A glutamate projects from a helix of the target, a DUF1643 domain-containing protein from an unclassified Microbacterium, and meets hydroxyl and charged side chains of the starting nanobody. Every structure and outcome here is a prediction, with no affinity measurements behind it.

Target: MPGLTKRGKYTRRLLAILANPSLDQYSRTARRVQAAGTLLGFPDITIANLFAEPSKSSRDIRLLGCDRHGWLKARDLISRELRSADAVLLGFGTIPVSGLAKAHLDDQKAWLRRQLELASHAYVWQVGNARHPSRWHQYLSDRHGRTSGGTFEERLVEQLRQVPISDALSA

Starting nanobody: QVQLQESGGGLVQAGGSLRLSCAVSGITVENSTMYWYRQAPGKQRELVAIILGYNGTRYADSAKGRFTISRDNTKNTVYLQMDNLKPEDTAVYYCNARFAYERYWGQGTQVTVSS

In silico complex, binder last:
Amino acid sequence: MPGLTKRGKYTRRLLAILANPSLDQYSRTARRVQAAGTLLGFPDITIANLFAEPSKSSRDIRLLGCDRHGWLKARDLISRELRSADAVLLGFGTIPVSGLAKAHLDDQKAWLRRQLELASHAYVWQVGNARHPSRWHQYLSDRHGRTSGGTFEERLVEQLRQVPISDALSA
Amino acid sequence: QVQLQESGGGLVQAGGSLRLSCAVSGITVENSTMYWYRQAPGKQRELVAIILGYNGTRYADSAKGRFTISRDNTKNTVYLQMDNLKPEDTAVYYCNARFAYERYWGQGTQVTVSS
């Protein structure tokens, strides 16, 4: 049985915290998070979200995010996964909310920062300013003055950045 | 203040080996992305190897199979083991760290491979 001979080895896990579940782009998002995990030496990934209700567009969170339920539901998974995470990647991007939903988002980020501190994660990984993995290819594509073409992974390595949580989750 | 200091360079015969060290202070290699670059006379500086995360490693094609990047977090030091050296590997080798939003460079160590 493959892998059984390596039982007893601790497998490193990356927890990626994104915005909300995507029904249309899940496999692409998961593949890109897996690529980052592999590059960083975390072969296992888990994806969690700041908001637990799935949507097909960002407009859904503008409305659904006014209710606390989706934000609070997301906290249970994040808390559980943080207890076993070896590293954390933030990829929730810019979440296009205002009014009450914005207030809940701000509360969620403040809550997350406290959870990261309690779990002793002083640093987090990100691309750009917590850019969502669905946007990594566009962010990484820079043909201006390129000296090598580079694969997606080669460009991703240069843009994966570990930063203090105070910088990543400040207001 | 952040300091990176390379050592271990020198003159070696083709086919030989060297181990470069980069002693780091002011930041931790564990929380940094660490690089080795090299620059031969009259050439552009080029990437040789990267170590990041939990021992994730990447190598330039010219280094694959011959060079190994590693680190010792307790000594806050990064290494480049270079085996089967060729005259084309002659260059000044630089350690580089990316920590948060900054990059830091060492002064370099000369590696000369004679035929």
């Amino acid at each position: 049985m493959p892998g059984l001979t390596k039982r007893g080895k601790y497998t490193r896990r990356l927890l990626a915290i994104l915005a909300n579940p995507s029904l249309d782009q899940y496999s692409r998002t998961a593949r890109r998070v897996q690529a980052a995990g592999t590059l960083l030496g975390f072969p296992d990934i888990t994806i969690a979200n700041l908001f637990a209700e799935p949507s097909k567009s960002s407009r859904d969170i503008r409305l659904l995010g006014c209710d606390r339920h989706g934000w609070l539901k997301a906290r249970d998974l994040i808390s559980r996964e943080l207890r076993s995470a070896d590293a954390v990647l933030l990829g929730f991007g810019t979440i296009p909310v205002s009014g009450l939903a914005k207030a809940h988002l701000d509360d969620q980020k403040a809550w997350l920062r406290r959870q990261l501190e309690l779990a002793s994660h002083a640093y987090v990984w990100q691309v750009g300013n917590a850019r969502h993995p669905s946007r990594w290819h566009q962010y990484l594509s820079d043909r201006h003055g390129r000296t090598s073409g580079g694969t997606f992974e080669e460009r991703l390595v240069e843009q994966l950045r570990q930063v203090p949580i105070s910088d990543a989750l400040s207001a | 203040q952040v300091q990176l200091q390379e050592s271990g360079g020198g003159l070696v015969q083709a086919g030989g080996s060297l181990r470069l060290s980069c002693a780091v202070s002011g930041i931790t290699v564990e929380n940094s992305t660490m690089y080795w670059y090299r620059q031969a006379p009259g050439k552009q500086r080029e990437l040789v190897a990267i170590i990041l995360g939990y021992n994730g490693t990447r190598y330039a094609d010219s280094a694959k199979g011959r060079f190994t990047i590693s680190r010792d977090n307790t000594k806050n030091t990064v290494y480049l083991q270079m085996d089967n050296l060729k005259p084309e590997d002659t260059a000044v080798y630089y350690c580089n760290a990316r920590f948060a939003y900054e990059r830091y460079w060492g002064q370099g160590t000369q590696v000369t491979v004679s035929s």

Numbering is sequential along each chain, not by an antibody scheme. All substitutions are in the nanobody, and the baseline is the best design so far.

## Trial 1: R58I

Problem: How does R58I, in CDR2, affect the starting design?

Solution: It ranks far worse. Arg58 rests against target Leu39 and Val157 and forms a salt bridge with target Glu154. Isoleucine lacks that reach and charge, which may matter, but the variant has no reliable pose to inspect.

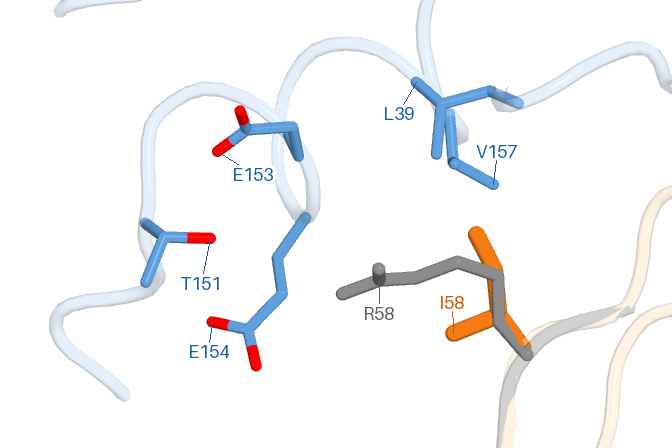
R58I laid onto the baseline pose near target Leu39, Glu154 and Val157, with the old side chain gray, the new orange and the target blue. Only one of the repeated predictions is pictured each time, with dashes for its possible hydrogen bonds; some don't hold up in repeat predictions, and the text doesn't count them.

## Trial 2: Y54Q

Problem: What follows from Y54Q, in CDR2?

Solution: Predicted affinity hardly changes. Gln54 loses tyrosine's hydrogen bond to target Arg12 but still lies against Arg12 and Phe42, adding Gly41. The backbone hydrogen bond to target Leu40 survives, so a ring seems optional. The baseline stays.

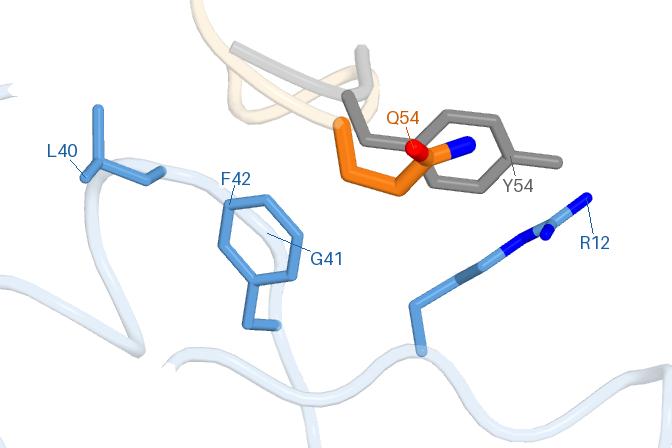
Y54Q beside target Arg12, Leu40, Gly41 and Phe42.

## Trial 3: F99G

Problem: F99G removes a CDR3 side chain. What happens?

Solution: The ranking is about level, and Phe99 stays. Its packing on target Tyr123 disappears, and binder Tyr101 trades target Arg161 and Val163 for a hydrogen bond to Asp167. Binder Ala100 now meets Val163, so loop rearrangement may compensate.

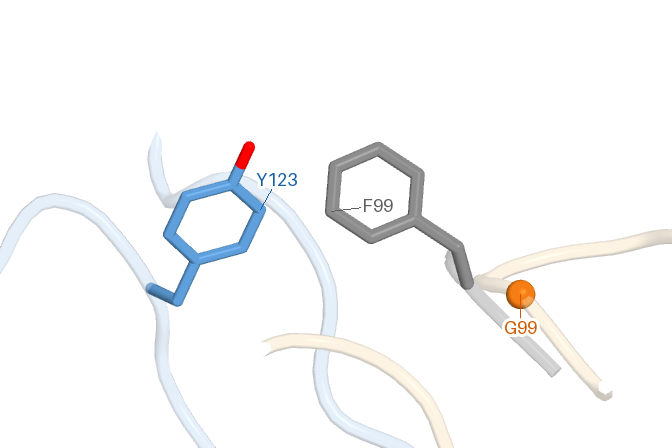
F99G beside target Tyr123.

## Trial 4: Y54F and R98K

Problem: How do Y54F in CDR2 and R98K in CDR3 fare together?

Solution: Predicted affinity is far higher, and both enter the baseline. Phe54 keeps its packing but loses the hydrogen bond to target Arg12. Arg98 bound both the side chain and backbone of target Glu158. Lys98 gives up the salt bridge, hydrogen-bonds to the backbone of target Val157, Glu158 and Leu160, and packs against Arg161 despite their like charges. Binder Ala100 gains a backbone hydrogen bond to Arg161. Lysine's compact tip may suit these carbonyls, though this trial cannot apportion credit.

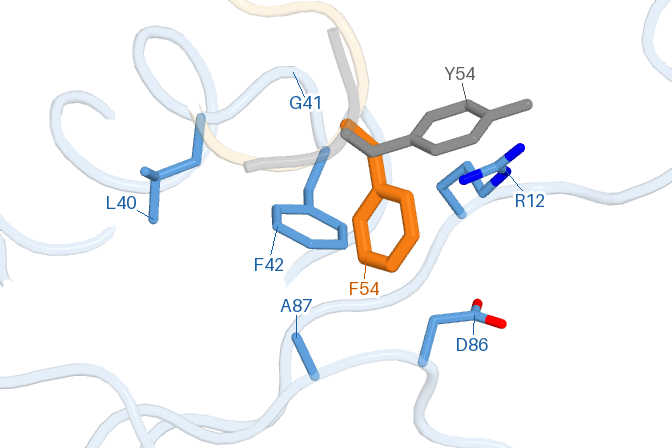
Y54F beside target Arg12, Leu40, Phe42 and Asp86.

## Trial 5: Y35R

Problem: What does Y35R do in CDR1?

Solution: The design ranks worse, so Tyr35 stays. A salt bridge replaces its hydrogen bond to target Glu158, but CDR3 loosens: Lys98 loses target Leu160, Ala100 its bond to target Arg161, and Tyr101 its contact with target Asp167. Another positive charge near Lys98 may unsettle the loop.

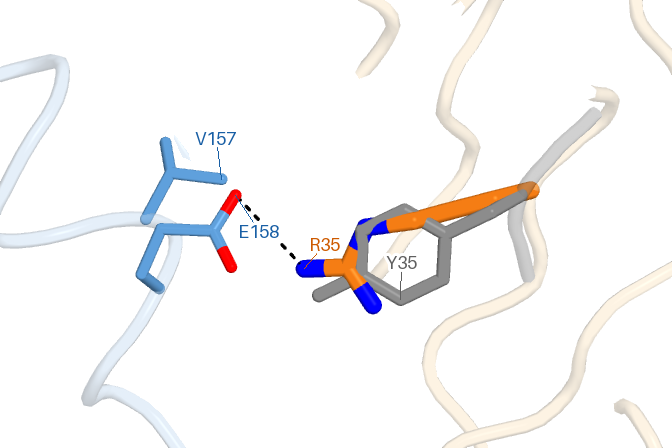
Y35R beside target Val157 and Glu158.

## Trial 6: F54Y

Problem: F54Y restores the CDR2 hydroxyl. What changes?

Solution: Predicted affinity is much the same, and Phe54 stays. Either ring lies against target Arg12 and Phe42, with the backbone bond to Leu40 intact. Since this variant differs from the start only by R98K, the lysine appears to account for trial 4's gain.

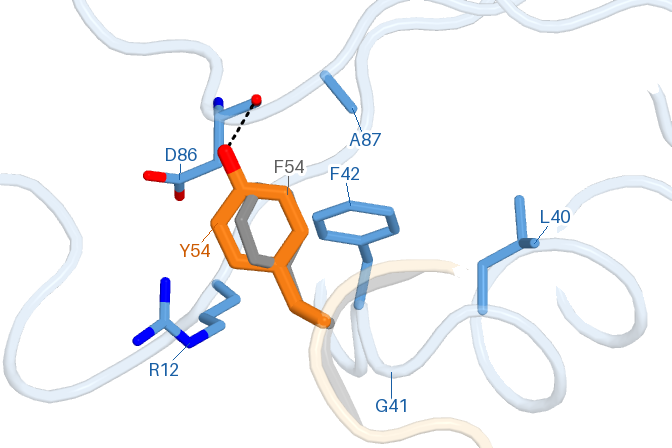
F54Y beside target Arg12, Leu40 and Phe42.

## Trial 7: F54N and R58F

Problem: How does CDR2 respond to F54N with R58F?

Solution: The pair ranks far worse and is dropped. Phe54 had covered target Arg12 and Phe42, and Arg58 target Val157. Asparagine may be too short, or phenylalanine too rigid, but no dependable pose emerges and neither can be singled out.

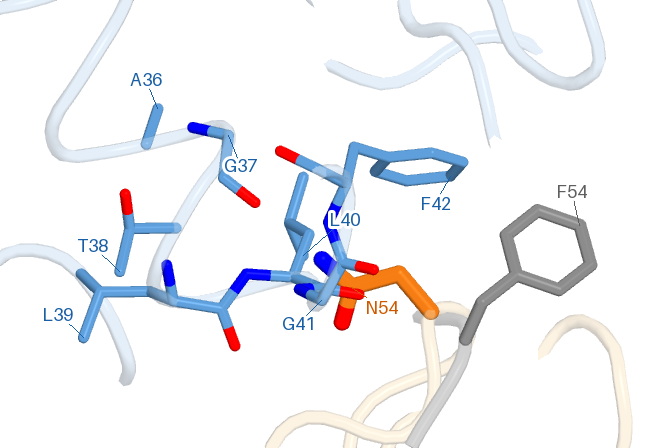
F54N laid onto the baseline pose near target Leu39, Leu40, Gly41 and Phe42.

## Trial 8: Y35F and F54L

Problem: What comes of Y35F in CDR1 plus F54L in CDR2?

Solution: Predicted affinity is far lower, and neither is kept. Without a hydroxyl, Phe35 cannot hydrogen-bond to target Glu158, and binder Arg103 loses its salt bridge there too. Leu54 retains the old contacts and adds target Gly41, while binder Leu52 gains target Val157. The losses at Glu158 are the likelier cause, though neither substitution is isolated.

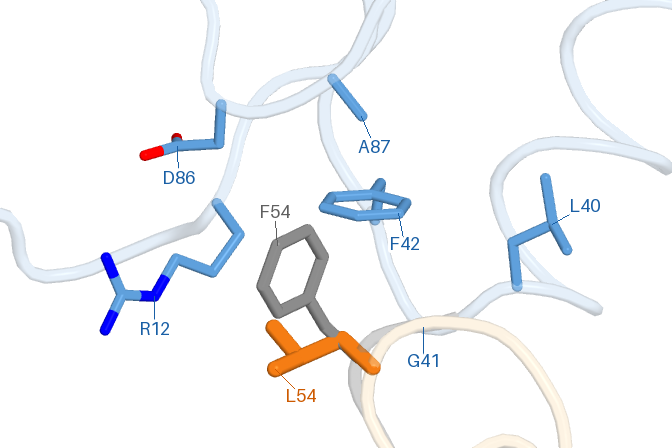
F54L beside target Arg12, Leu40, Gly41 and Phe42.

## Trial 9: F54R

Problem: Where does F54R, in CDR2, rank?

Solution: It ranks worse, leaving Phe54 in place. Arg54 preserves the packing and backbone bond but brings a positive charge close to target Arg12, so repulsion is plausible. Binder Tyr101 also loses target Asp167.

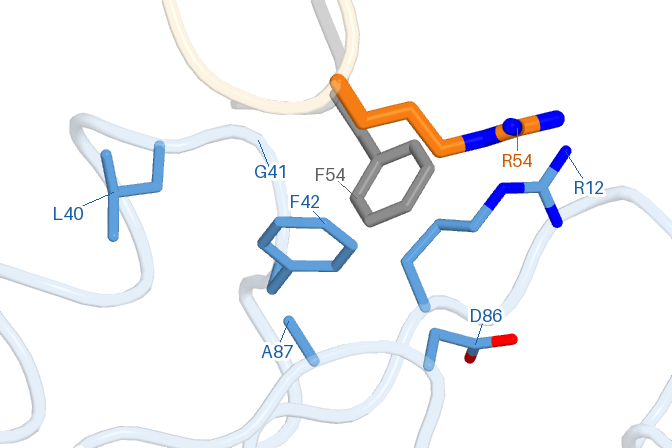
F54R beside target Arg12, Leu40 and Phe42.

## Trial 10: Y101A

Problem: What is the effect of Y101A, in CDR3?

Solution: Predicted affinity is far lower, so Tyr101 stays. Its ring covers target Val163 and Asp167, whereas alanine only grazes Arg161. Binder Lys98 and Ala100 lose their bonds to target Leu160 and Arg161, respectively, suggesting that the ring steadies the loop.

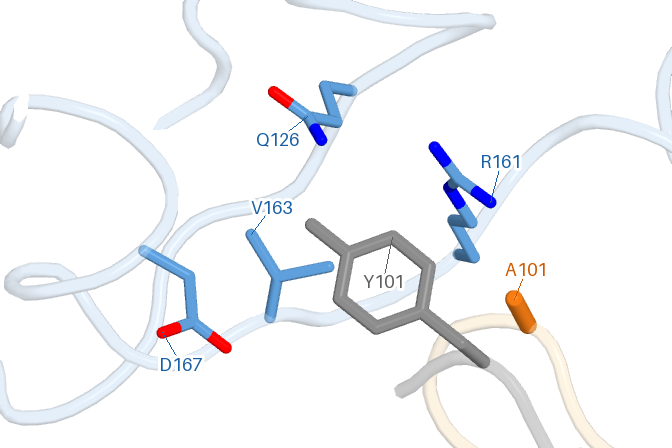
Y101A beside target Arg161, Val163 and Asp167.

## Trial 11: G53M and Y101W

Problem: How do G53M in CDR2 and Y101W in CDR3 perform?

Solution: They rank far worse and are discarded. The nanobody adopts a different pose. Gly53 had brushed target Leu40 and Trp125, while Met53 meets Ala30, Arg31 and Gln34. Trp101 leaves target Val163 and Asp167 for Pro21 and Tyr26. Either larger side chain might be too bulky for the original fit.

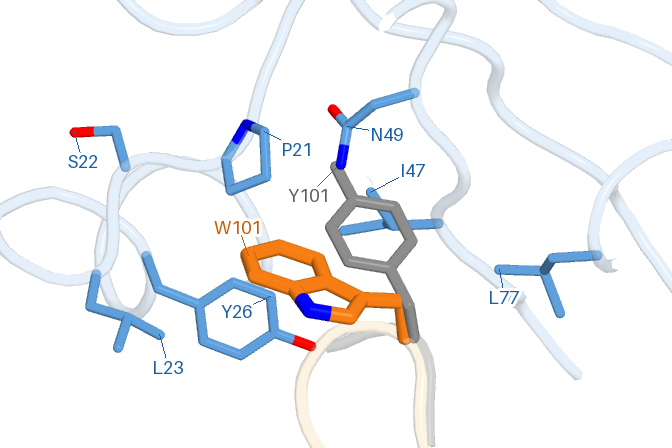
Y101W near target Pro21 and Tyr26, with the old binder laid onto the new pose.

## Trial 12: E102D

Problem: E102D shortens a CDR3 side chain. What results?

Solution: The design ranks better, and Asp102 joins the baseline. Both acids make only glancing contact with target Arg161, so the contacts do not explain the gain.

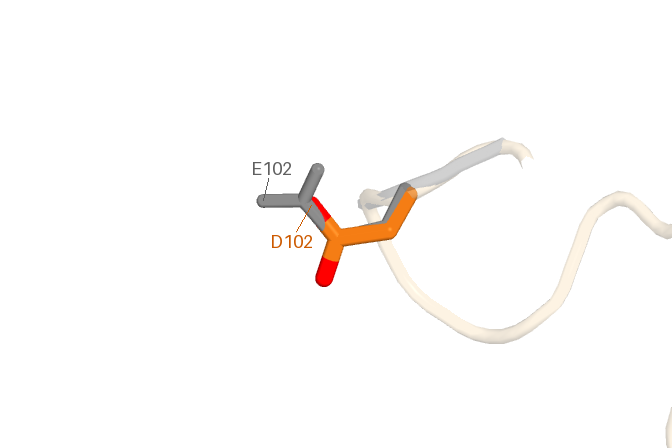
E102D, with no target residue close enough to be drawn.

## Trial 13: Y35L and F54Y

Problem: What happens with Y35L in CDR1 and F54Y in CDR2?

Solution: Predicted affinity is far lower, and the baseline holds. Leu35 loses tyrosine's hydrogen bond and packing with target Glu158, and binder Lys98 loses target Leu160 and Arg161. Tyr54 gives up target Asp86 but hydrogen-bonds to Arg12. Because F54Y alone was neutral on the previous baseline, Y35L is the likelier cause.

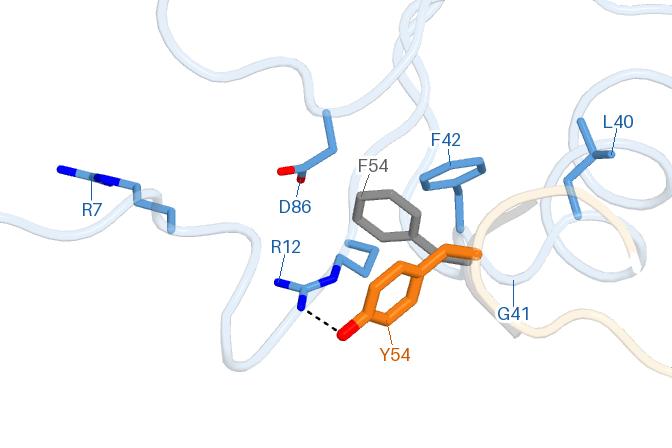
F54Y beside target Arg12, Phe42 and Asp86.

## Trial 14: T33M and A100K

Problem: How does T33M in CDR1 combine with A100K in CDR3?

Solution: The combination ranks far worse and is set aside. Thr33 only skimmed the target, while Met33 presses on Trp125 and Val157. Lys100 keeps alanine's bond to target Arg161 and reaches Pro164, but loses backbone pairing with Gln162. Binder Tyr35 loses target Glu158, and Lys98 target Leu160. Added bulk at either position may displace these hydrogen bonds.

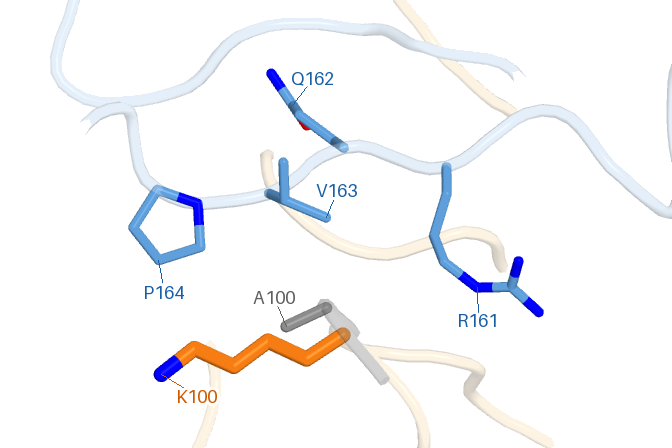
A100K beside target Arg161, Gln162 and Pro164.

## Trial 15: R58I

Problem: How does R58I fare in CDR2 of the present baseline?

Solution: It ranks worse, so Arg58 stays. Ile58 keeps target Val157 but loses Leu39. Binder Tyr35 loses its bond to target Glu158 and Lys98 its packing on target Arg161, although Tyr101 gains a bond to target Gln126. Arg58 has no salt bridge in this baseline, so its reach may matter more than its charge.

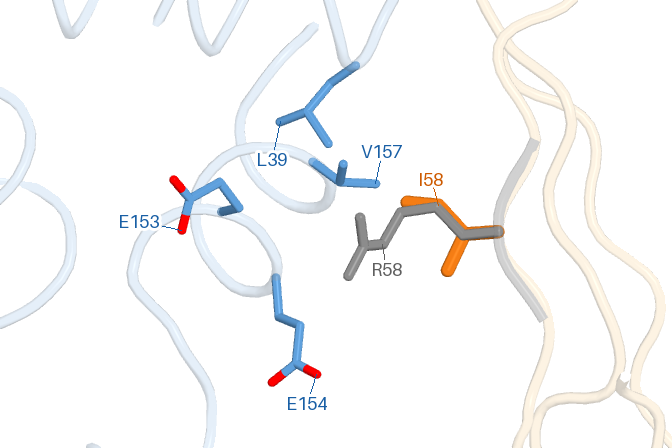
R58I beside target Leu39, Glu154 and Val157.

## Trial 16: G56A and R103T

Problem: What do G56A in CDR2 and R103T in CDR3 produce?

Solution: Predicted affinity is lower, and neither is kept. Ala56 packs against target Leu40, which glycine only brushed, and binder Phe99 and Tyr101 gain target Pro164 and Gln126. However, Thr103 cannot replace arginine's salt bridge to target Glu158, and binder Tyr35 and Lys98 also lose their bonds to that residue. These losses probably outweigh the gains, though the substitutions are not separated.

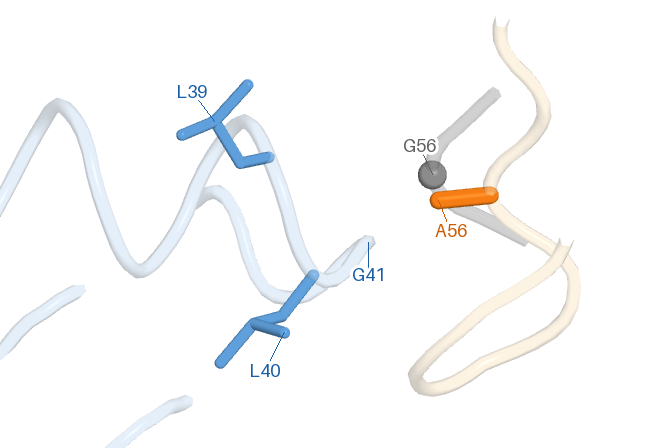
G56A beside target Leu39, Leu40 and Gly41.

## What the target wants

The best design comes from trial 12 and carries Y54F, R98K and E102D. It ranks far better than the start, with a moderately confident predicted interface.

Final nanobody: QVQLQESGGGLVQAGGSLRLSCAVSGITVENSTMYWYRQAPGKQRELVAIILGFNGTRYADSAKGRFTISRDNTKNTVYLQMDNLKPEDTAVYYCNAKFAYDRYWGQGTQVTVSS

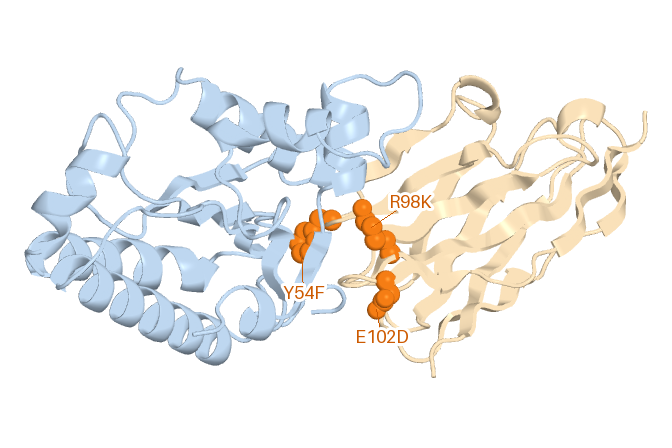
The final complex, with the target pale blue, the binder pale orange and the side chains that differ from the start as orange spheres.

The predictions favor a polar network around target Glu158: tyrosine at binder position 35 to donate a hydrogen bond, lysine at 98 to reach the backbone carbonyls, and probably arginine at 103 for a salt bridge. Along the adjoining target strand, they favor Tyr101 over Val163 and Asp167, with Ala100 pairing with the Gln162 backbone. Aspartate is preferred at 102, for unclear reasons.

In CDR2, they favor the long Arg58 across target Leu39 and Val157, and an uncharged residue at 54 against target Arg12 and Phe42, where phenylalanine, tyrosine and glutamine all serve.

They disfavor arginine at binder positions 35 or 54, isoleucine at 58 and alanine at 101. On the weaker evidence of paired substitutions, they also caution against bulk at 33, 53, 100 or 101, and against gaining packing at the cost of the bonds around target Glu158.